Substitutions in a nanobody modelled against ribosomal protein uS9

The target was small ribosomal subunit protein uS9 from Mesoplasma florum.

Target sequence: MAEKVIYRGTGRRKTSVAQVILTPGKGNIIVNGVPALEFFPYPTLVQDLEQPLVATGTEKDFDITVTVKGGGFTGQAGATRLGIARALLVASEDYRKGLRAVGLLTRDARIKERKKYGLRGARRAPQYSKR

Starting nanobody, numbered sequentially along the chain: QVQLQESGGGLVQAGGSLRLSCAASGRTISTYNMAWFRQTPGKEREFVAAIFGSDGSTLYADSVKGRLTISRGNAKNTVSLQMNVLKPDDTAVYYCAASDVGGFSGSRYWGQGTQVTVSS

Predicted structure:
């Protein structure tokens, strides 16, 4: 029995609300009827909302339709990010570990880390500790 | 038309270091989102780290922060994963992945994987 598969998720960030629909597809992201790269004025906002897809390796597995209301573009991108993360969990609970590991299931996703140029190869990780 | 090949895996004692490399052929990957995943038998593939094509920012799983570092090669079409203070729990097959930036059609590419084994 072949049925259309639809996964839904809702995200909120400040006054912004995003309703997200995932369907199996090729990675198209449509926000309020237009491509995400046309809707958001800065490419980094689209990069921000893509984080759940990158963390699960699913960037090209779904077509994504977003209806977003309220707030400014930054809040809307954050709401969309959370909505995508939640819709991915509807698609498979197996994604929860990856999404939680990078903090994408919370309203305050402080997960990106910038490295200063020239420091990358010299740094040693902290030793595993009993803290 | 991008082909990815991982290298640098092997056996290492706990507390040791390894540097994984992912070489791309077919196209320049300097603008692609690049990521490392790992998988142990019987478990789902797990995100490790990513470096974004748009601005070079990075994303790390909490379990590897401060120990693993993802970077791009300058003149080489490569992405590296420096792995320090390795633990037995880091034992897995490590996969490199690449995709175009943005939400339009394109392809995602996976490498074949390289084994990392951390002995106690």
């Amino acid at each position: 029995m072949a049925e259309k598969v639809i996964y839904r998720g809702t995200g909120r960030r400040k006054t912004s609300v995003a309703q997200v629909i995932l369907t199996p597809g090729k990675g198209n992201i449509i926000v309020n009827g237009v491509p995400a790269l046309e809707f958001f004025p800065y490419p980094t906002l689209v990069q921000d909302l893509e984080q759940p897809l990158v963390a699960t390796g699913t960037e090209k597995d779904f077509d994504i339709t977003v209806t977003v209301k309220g707030g400014g573009f930054t809040g809307q991108a954050g709401a969309t990010r959370l909505g995508i993360a939640r819709a991915l969990l509807v698609a498979s609970e197996d994604y929860r570990k990856g999404l939680r590991a990078v903090g994408l299931l919370t309203r305050d996703a402080r997960i990106k880390e910038r490295k200063k140029y020239g420091l990358r190869g010299a740094r040693r990780a902290p030793q595993y500790s009993k803290r | 038309q991008v082909q990815l090949q991982e290298s640098g895996g092997g056996l290492v004692q706990a507390g040791g270091s390894l540097r994984l490399s992912c070489a791309a052929s077919g196209r320049t990957i300097s603008t692609y989102n690049m990521a490392w995943f790992r998988q142990t038998p019987g478990k789902e593939r797990e995100f490790v780290a990513a470096i974004f094509g748009s601005d070079g920012s990075t994303l790390y799983a909490d379990s590897v922060k401060g120990r693993l570092t993802i970077s791009r090669g300058n003149a080489k079409n490569t992405v590296s994963l420096q792995m320090n203070v390795l633990k037995p729990d880091d034992t897995a097959v490590y996969y490199c992945a690449a995709s175009d930036v943005g939400g339009f059609s394109g392809s995602r590419y996976w490498g074949q994987g390289t084994q990392v084994t951390v002995s106690s």

The structures and binding outcomes here were all computed, and no affinity was measured.

The first mutant changed three CDR3 residues, glycine 103 to threonine, phenylalanine 104 to tryptophan and glycine 106 to serine, and it ranked worse than the starting design, its parent. Phe104 had rested against the target's Leu37 and hydrogen-bonded through its backbone to Lys60, while the glycines only grazed the surface. The mutant could not be placed reliably, so crowding of the loop was only a guess.

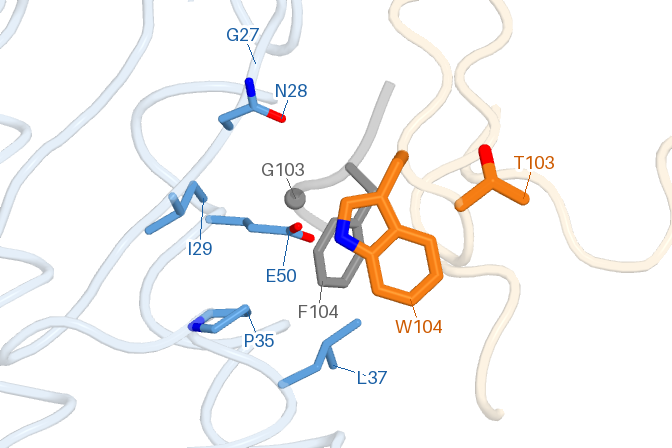
Tryptophan 104 and threonine 103 laid onto the parent's pose near target Ile29 and Leu37, with old side chains gray, new ones orange and target residues blue. Dashes in these pictures mark polar contacts in a single prediction; the text follows the consensus of the predictions, so the two can differ.

Changing glycine 103 to arginine and serine 105 to arginine was predicted to impair binding. Gly103 had skimmed the target's Gly27, Asn28, Ile29 and Leu37, and Ser105 had no lasting partner. The resulting pose was uncertain, though two positive charges may have sat badly near the target's Lys26 and Lys60.

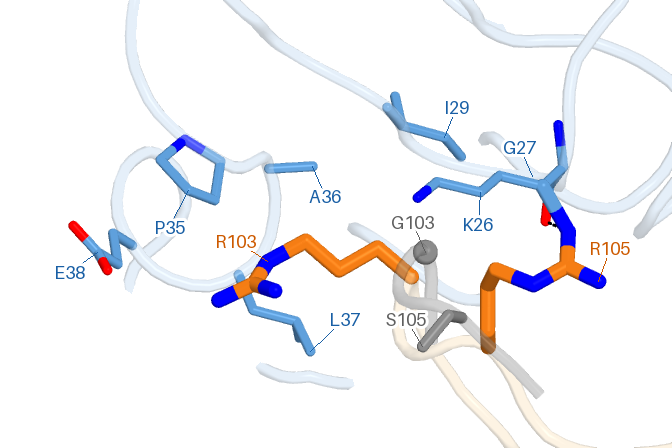
Arginines 103 and 105 with target Lys26, Ile29, Leu37 and Glu38.

Next came phenylalanine 52 to arginine, aspartate 100 to tryptophan and glycine 103 to asparagine, and predicted affinity fell sharply. Phe52, in CDR2, had lain against Gln47 and Val54 on a target helix, whereas the two CDR3 residues made only glancing contact. A charged group would seem a poor partner for valine, but with three substitutions and no dependable pose, the cause stayed open.

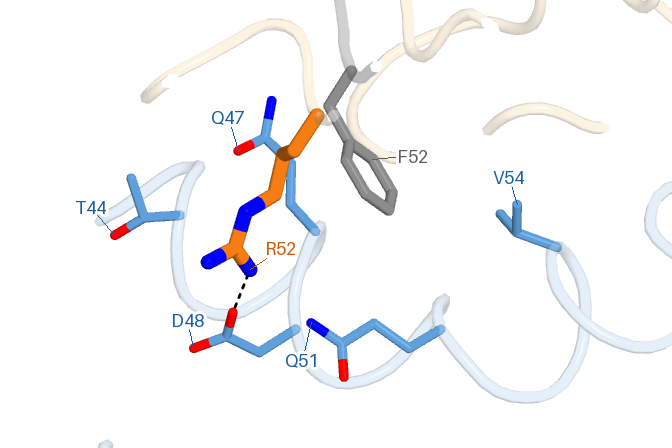
Arginine 52 with target Gln47, Gln51 and Val54.

Phenylalanine 52 to isoleucine, threonine 58 to asparagine and serine 107 to tryptophan made a far poorer predicted binder. Thr58 and Ser107 had only brushed the target's Lys112 and Lys60, respectively. Isoleucine kept position 52 hydrophobic but lacked the flat ring, which may have mattered, although the complex was too uncertain to show it.

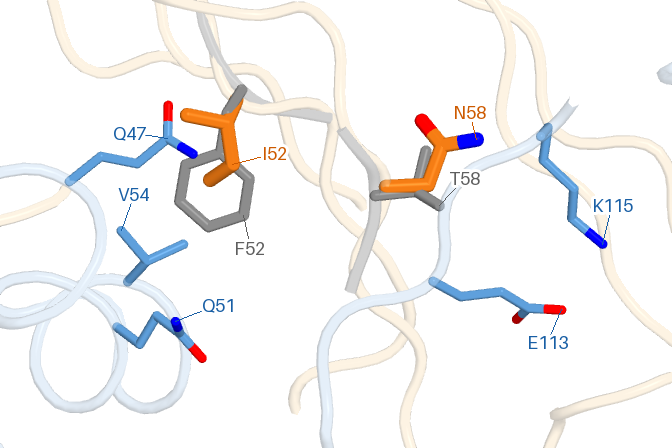
Isoleucine 52 and asparagine 58 laid onto the parent's pose, with target Gln47, Val54, Glu113 and Lys115.

With glycine 102 to proline and glycine 103 to proline, predicted binding was essentially unchanged. Gly102's backbone hydrogen bond to the target's Glu50 gave way to packing against the same residue, consistent with proline having no backbone NH to donate. Pro103 settled against the target's Leu37, while framework Phe37 lost contact with the target's Ala55. Gains and losses apparently balanced, and the parent was kept.

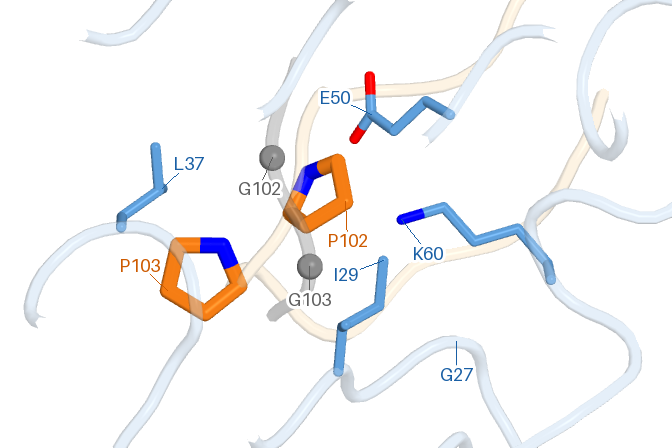
Prolines 102 and 103 with target Ile29, Leu37 and Glu50.

Glycine 103 to aspartate, made alone, ranked better. The pose shifted, and the backbone of Asp103 hydrogen-bonded to the target's Lys60, while the nanobody's Phe104 gave up its own bond to that lysine and packed against the target's Asn28. A negative charge near lysine may have helped, but no salt bridge appeared, so the benefit may have come from reseating the loop. This mutant became the parent.

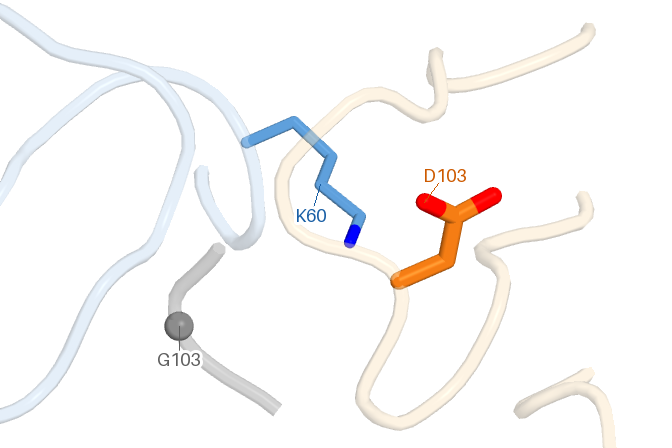
Aspartate 103 and target Lys60, with the previous nanobody laid onto the new pose.

Aspartate 100 to leucine greatly reduced predicted binding. In the new parent, Asp100 hydrogen-bonded through its backbone to the target's Lys60, and the mutant had no trustworthy pose. Leucine has the same backbone groups, so the aspartate side chain presumably did something more, perhaps shaping CDR3 or complementing the lysine's charge.

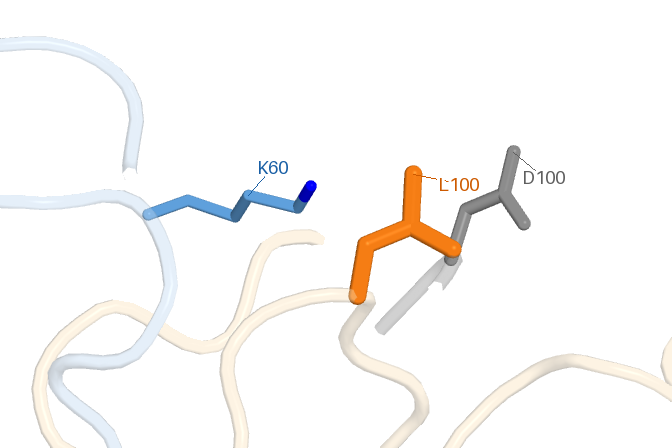
Leucine 100 laid onto the parent's pose beside target Lys60.

The CDR2 pair phenylalanine 52 to tyrosine and aspartate 55 to tryptophan ranked worse. Phe52 had packed against the target's Gln47, Gln51 and Val54, and Asp55 had hydrogen-bonded to Gln47. The mutant docked differently. Tyr52 only grazed the target's Pro24 and Asp61, while Trp55 lay against Thr56, Tyr95 and Gly98 and bonded to the Thr56 backbone. These new contacts apparently did not make up for leaving the original site.

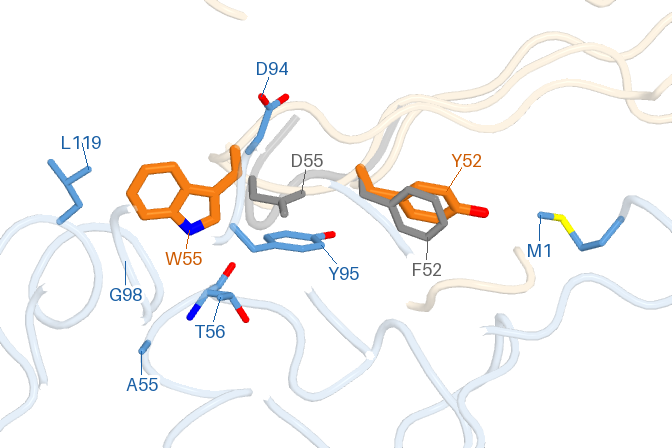
Tryptophan 55 and tyrosine 52, with target Thr56, Tyr95 and Gly98 and the parent laid onto the new pose.

Predicted affinity rose with serine 54 to phenylalanine, valine 101 to arginine and serine 105 to glycine. Ser54 had hydrogen-bonded to the target's Gln47. Phe54 kept a bond to it through the backbone and added packing on Pro43 and Gln47. Where Val101 had no steady partner, Arg101 lay along the target's Ile29 and Leu37 and formed a salt bridge with Glu50. Position 105 stayed out of contact. The added packing and charge pairing probably outweighed two lost contacts, from the nanobody's Ser57 to Gln47 and from its Phe104 to Asn28. All three substitutions were carried forward.

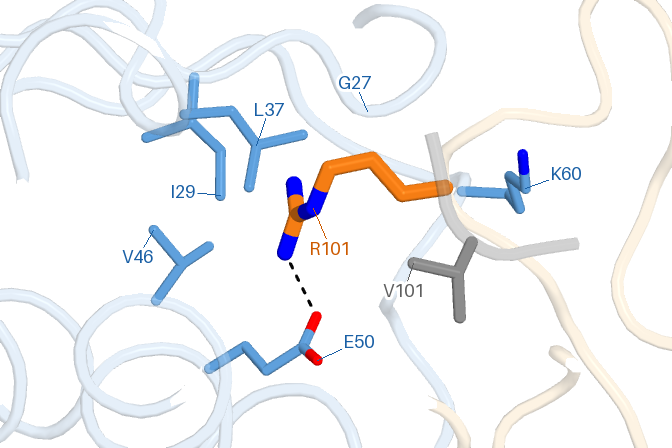
Arginine 101 with target Ile29, Leu37 and Glu50.

Alanine 50 to tryptophan with serine 107 to glutamate ranked far worse. Ala50, in CDR2, had just reached the target's Val54, and Ser107 had just reached Lys60. No reliable complex emerged. There may have been too little room for tryptophan against the helix, but the glutamate could also have been responsible.

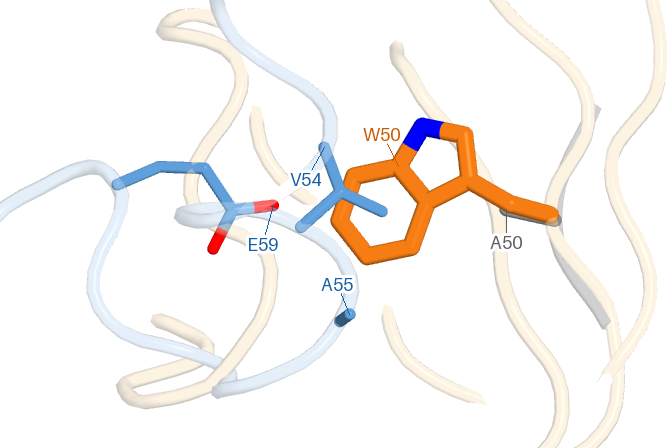
Tryptophan 50 laid onto the parent's pose, with target Val54, Ala55 and Glu59.

Aspartate 100 to leucine was then made in the current parent, and predicted affinity again dropped steeply. Asp100 had still been bonding through its backbone to the target's Lys60, and the mutant again lacked a credible pose. The same result in two backgrounds suggested that leucine's poor fit did not depend on the neighbouring substitutions.

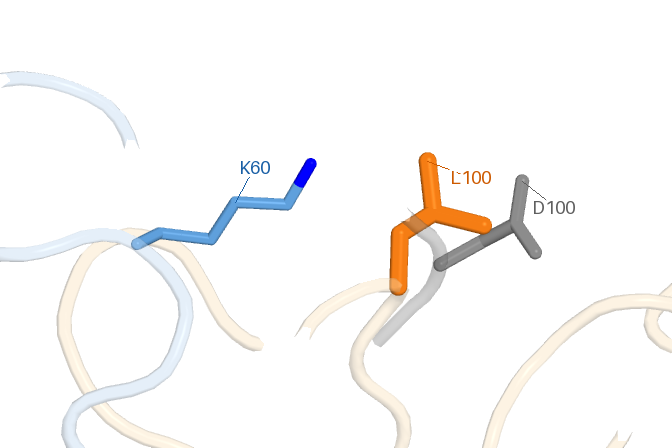
Leucine 100 laid onto the current parent's pose near target Lys60.

Aspartate 103 to glycine together with phenylalanine 104 to threonine was predicted to improve binding greatly. Phe104 had by now no steady contact, and Thr104 took over the backbone bond to the target's Lys60 from Asp103. The restored Gly103 paired backbone to backbone with Ile29, on a target strand. The nanobody also gained a Gly105 backbone bond to Asn28, and both an Asn33 hydrogen bond and Ser99 packing with Glu59, although its Arg101 lost the salt bridge to Glu50. Smaller side chains plausibly let the loop lie close enough for backbone pairing. Gly103 had not paired this way in the starting design, so its surroundings seemed to matter. This became the parent.

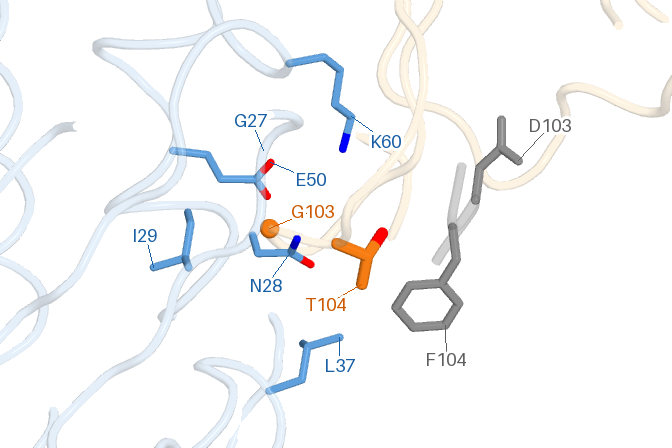
Glycine 103 and threonine 104 with target Asn28, Ile29 and Lys60, the previous nanobody laid onto the new pose.

Serine 99 to threonine, glycine 102 to phenylalanine and glycine 105 to arginine gave a much poorer predicted binder. Thr99 preserved the contacts with the target's Glu59 and Lys60, and Arg105 still bonded to Asn28. Phe102 packed on the target's Leu37 but gave up glycine's backbone bond to Glu50. The nanobody also lost Gly103's pairing with Ile29, Asn33's bond to Glu50 and Phe54's packing on Leu37. Added bulk probably displaced the loop, and a new salt bridge from framework Glu46 to the target's Lys97 did not compensate.

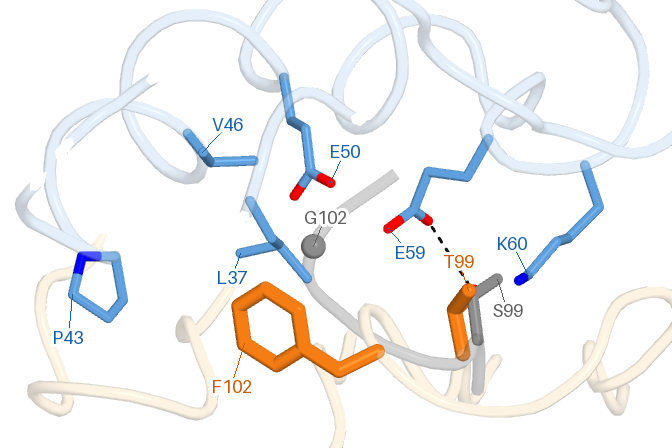
Threonine 99 and phenylalanine 102 with target Leu37, Glu50, Glu59 and Lys60.

Predicted binding was greatly reduced by aspartate 100 to glutamate, glycine 106 to tyrosine and arginine 108 to glutamate. Glu100 lost the bond to the target's Lys60. Glu108 still packed on Lys60 but left Gly57 and brought a like charge near the target's Asp61. Tyr106 kept glycine's backbone pairing with the target's Lys26, packed on Gly27, Glu59 and Lys60, and bonded to Glu50. The nanobody's Arg101 even regained its salt bridge. However, Gly103 again lost Ile29, Phe54 lost Leu37 and Ser99 lost its packing on Glu59, suggesting that the new contacts were worth less than the original fit.

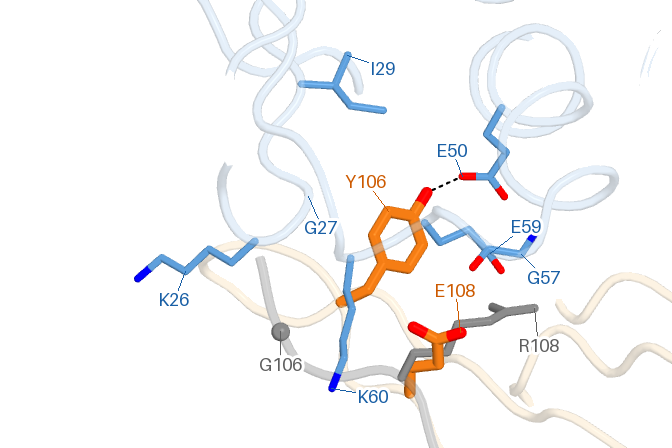
Glutamate 108 and tyrosine 106 with target Lys26, Glu50, Glu59 and Lys60.

Phenylalanine 52 to threonine with glycine 103 to isoleucine ranked far below the parent. These positions had supplied the packing on the target's Gln47 and Val54 and the backbone pairing with Ile29. The mutant's placement was uncertain, and either the missing ring or a branched side chain in the close-fitting loop could have been the cause.

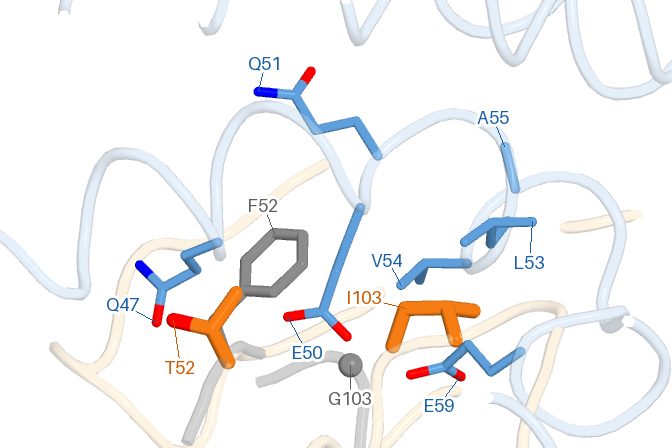
Threonine 52 and isoleucine 103 laid onto the parent's pose, with target Gln47, Glu50 and Val54.

The best design was therefore the parent carrying Phe54, Arg101, Thr104 and Gly105, with position 103 back at glycine. It ranked far better than the starting nanobody, and its interface was modelled with confidence.

Final sequence: QVQLQESGGGLVQAGGSLRLSCAASGRTISTYNMAWFRQTPGKEREFVAAIFGFDGSTLYADSVKGRLTISRGNAKNTVSLQMNVLKPDDTAVYYCAASDRGGTGGSRYWGQGTQVTVSS

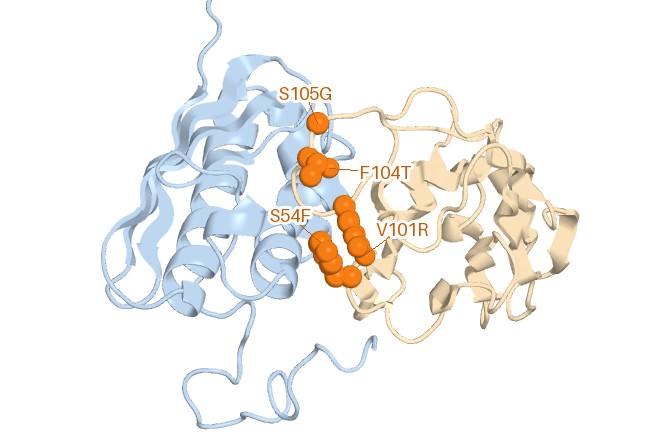
The final complex, with the target pale blue, the nanobody pale orange and side chains that differ from the start as orange spheres.

Overall, the predictions favored aromatic side chains against this target's helices. The nanobody's Phe52 covered Gln47 and Val54, its Phe54 covered Leu37, Pro43 and Gln47, and its framework Phe37 and Phe47, never varied, met the surface around Ala55. Small polar residues supplied hydrogen bonds, with the nanobody's Asp55 and Ser57 reaching Gln47, Asn33 reaching Glu50 and Glu59, and Ser99 reaching Glu59.

In CDR3, the predictions favored a slim loop that bonded through its backbone. Glycines 102, 103, 105 and 106 met the target's Glu50, Ile29, Asn28 and Lys26, respectively, while Asp100 and Thr104 held Lys60. Arg108 packed alongside, but Arg101's salt bridge was absent from the best design. The clearest thing to avoid was leucine in place of Asp100. Replacing Phe52, adding bulk to the glycine-rich loop once it had paired with the target, and putting an acid at position 108 also looked unfavorable, though each was seen only alongside other substitutions.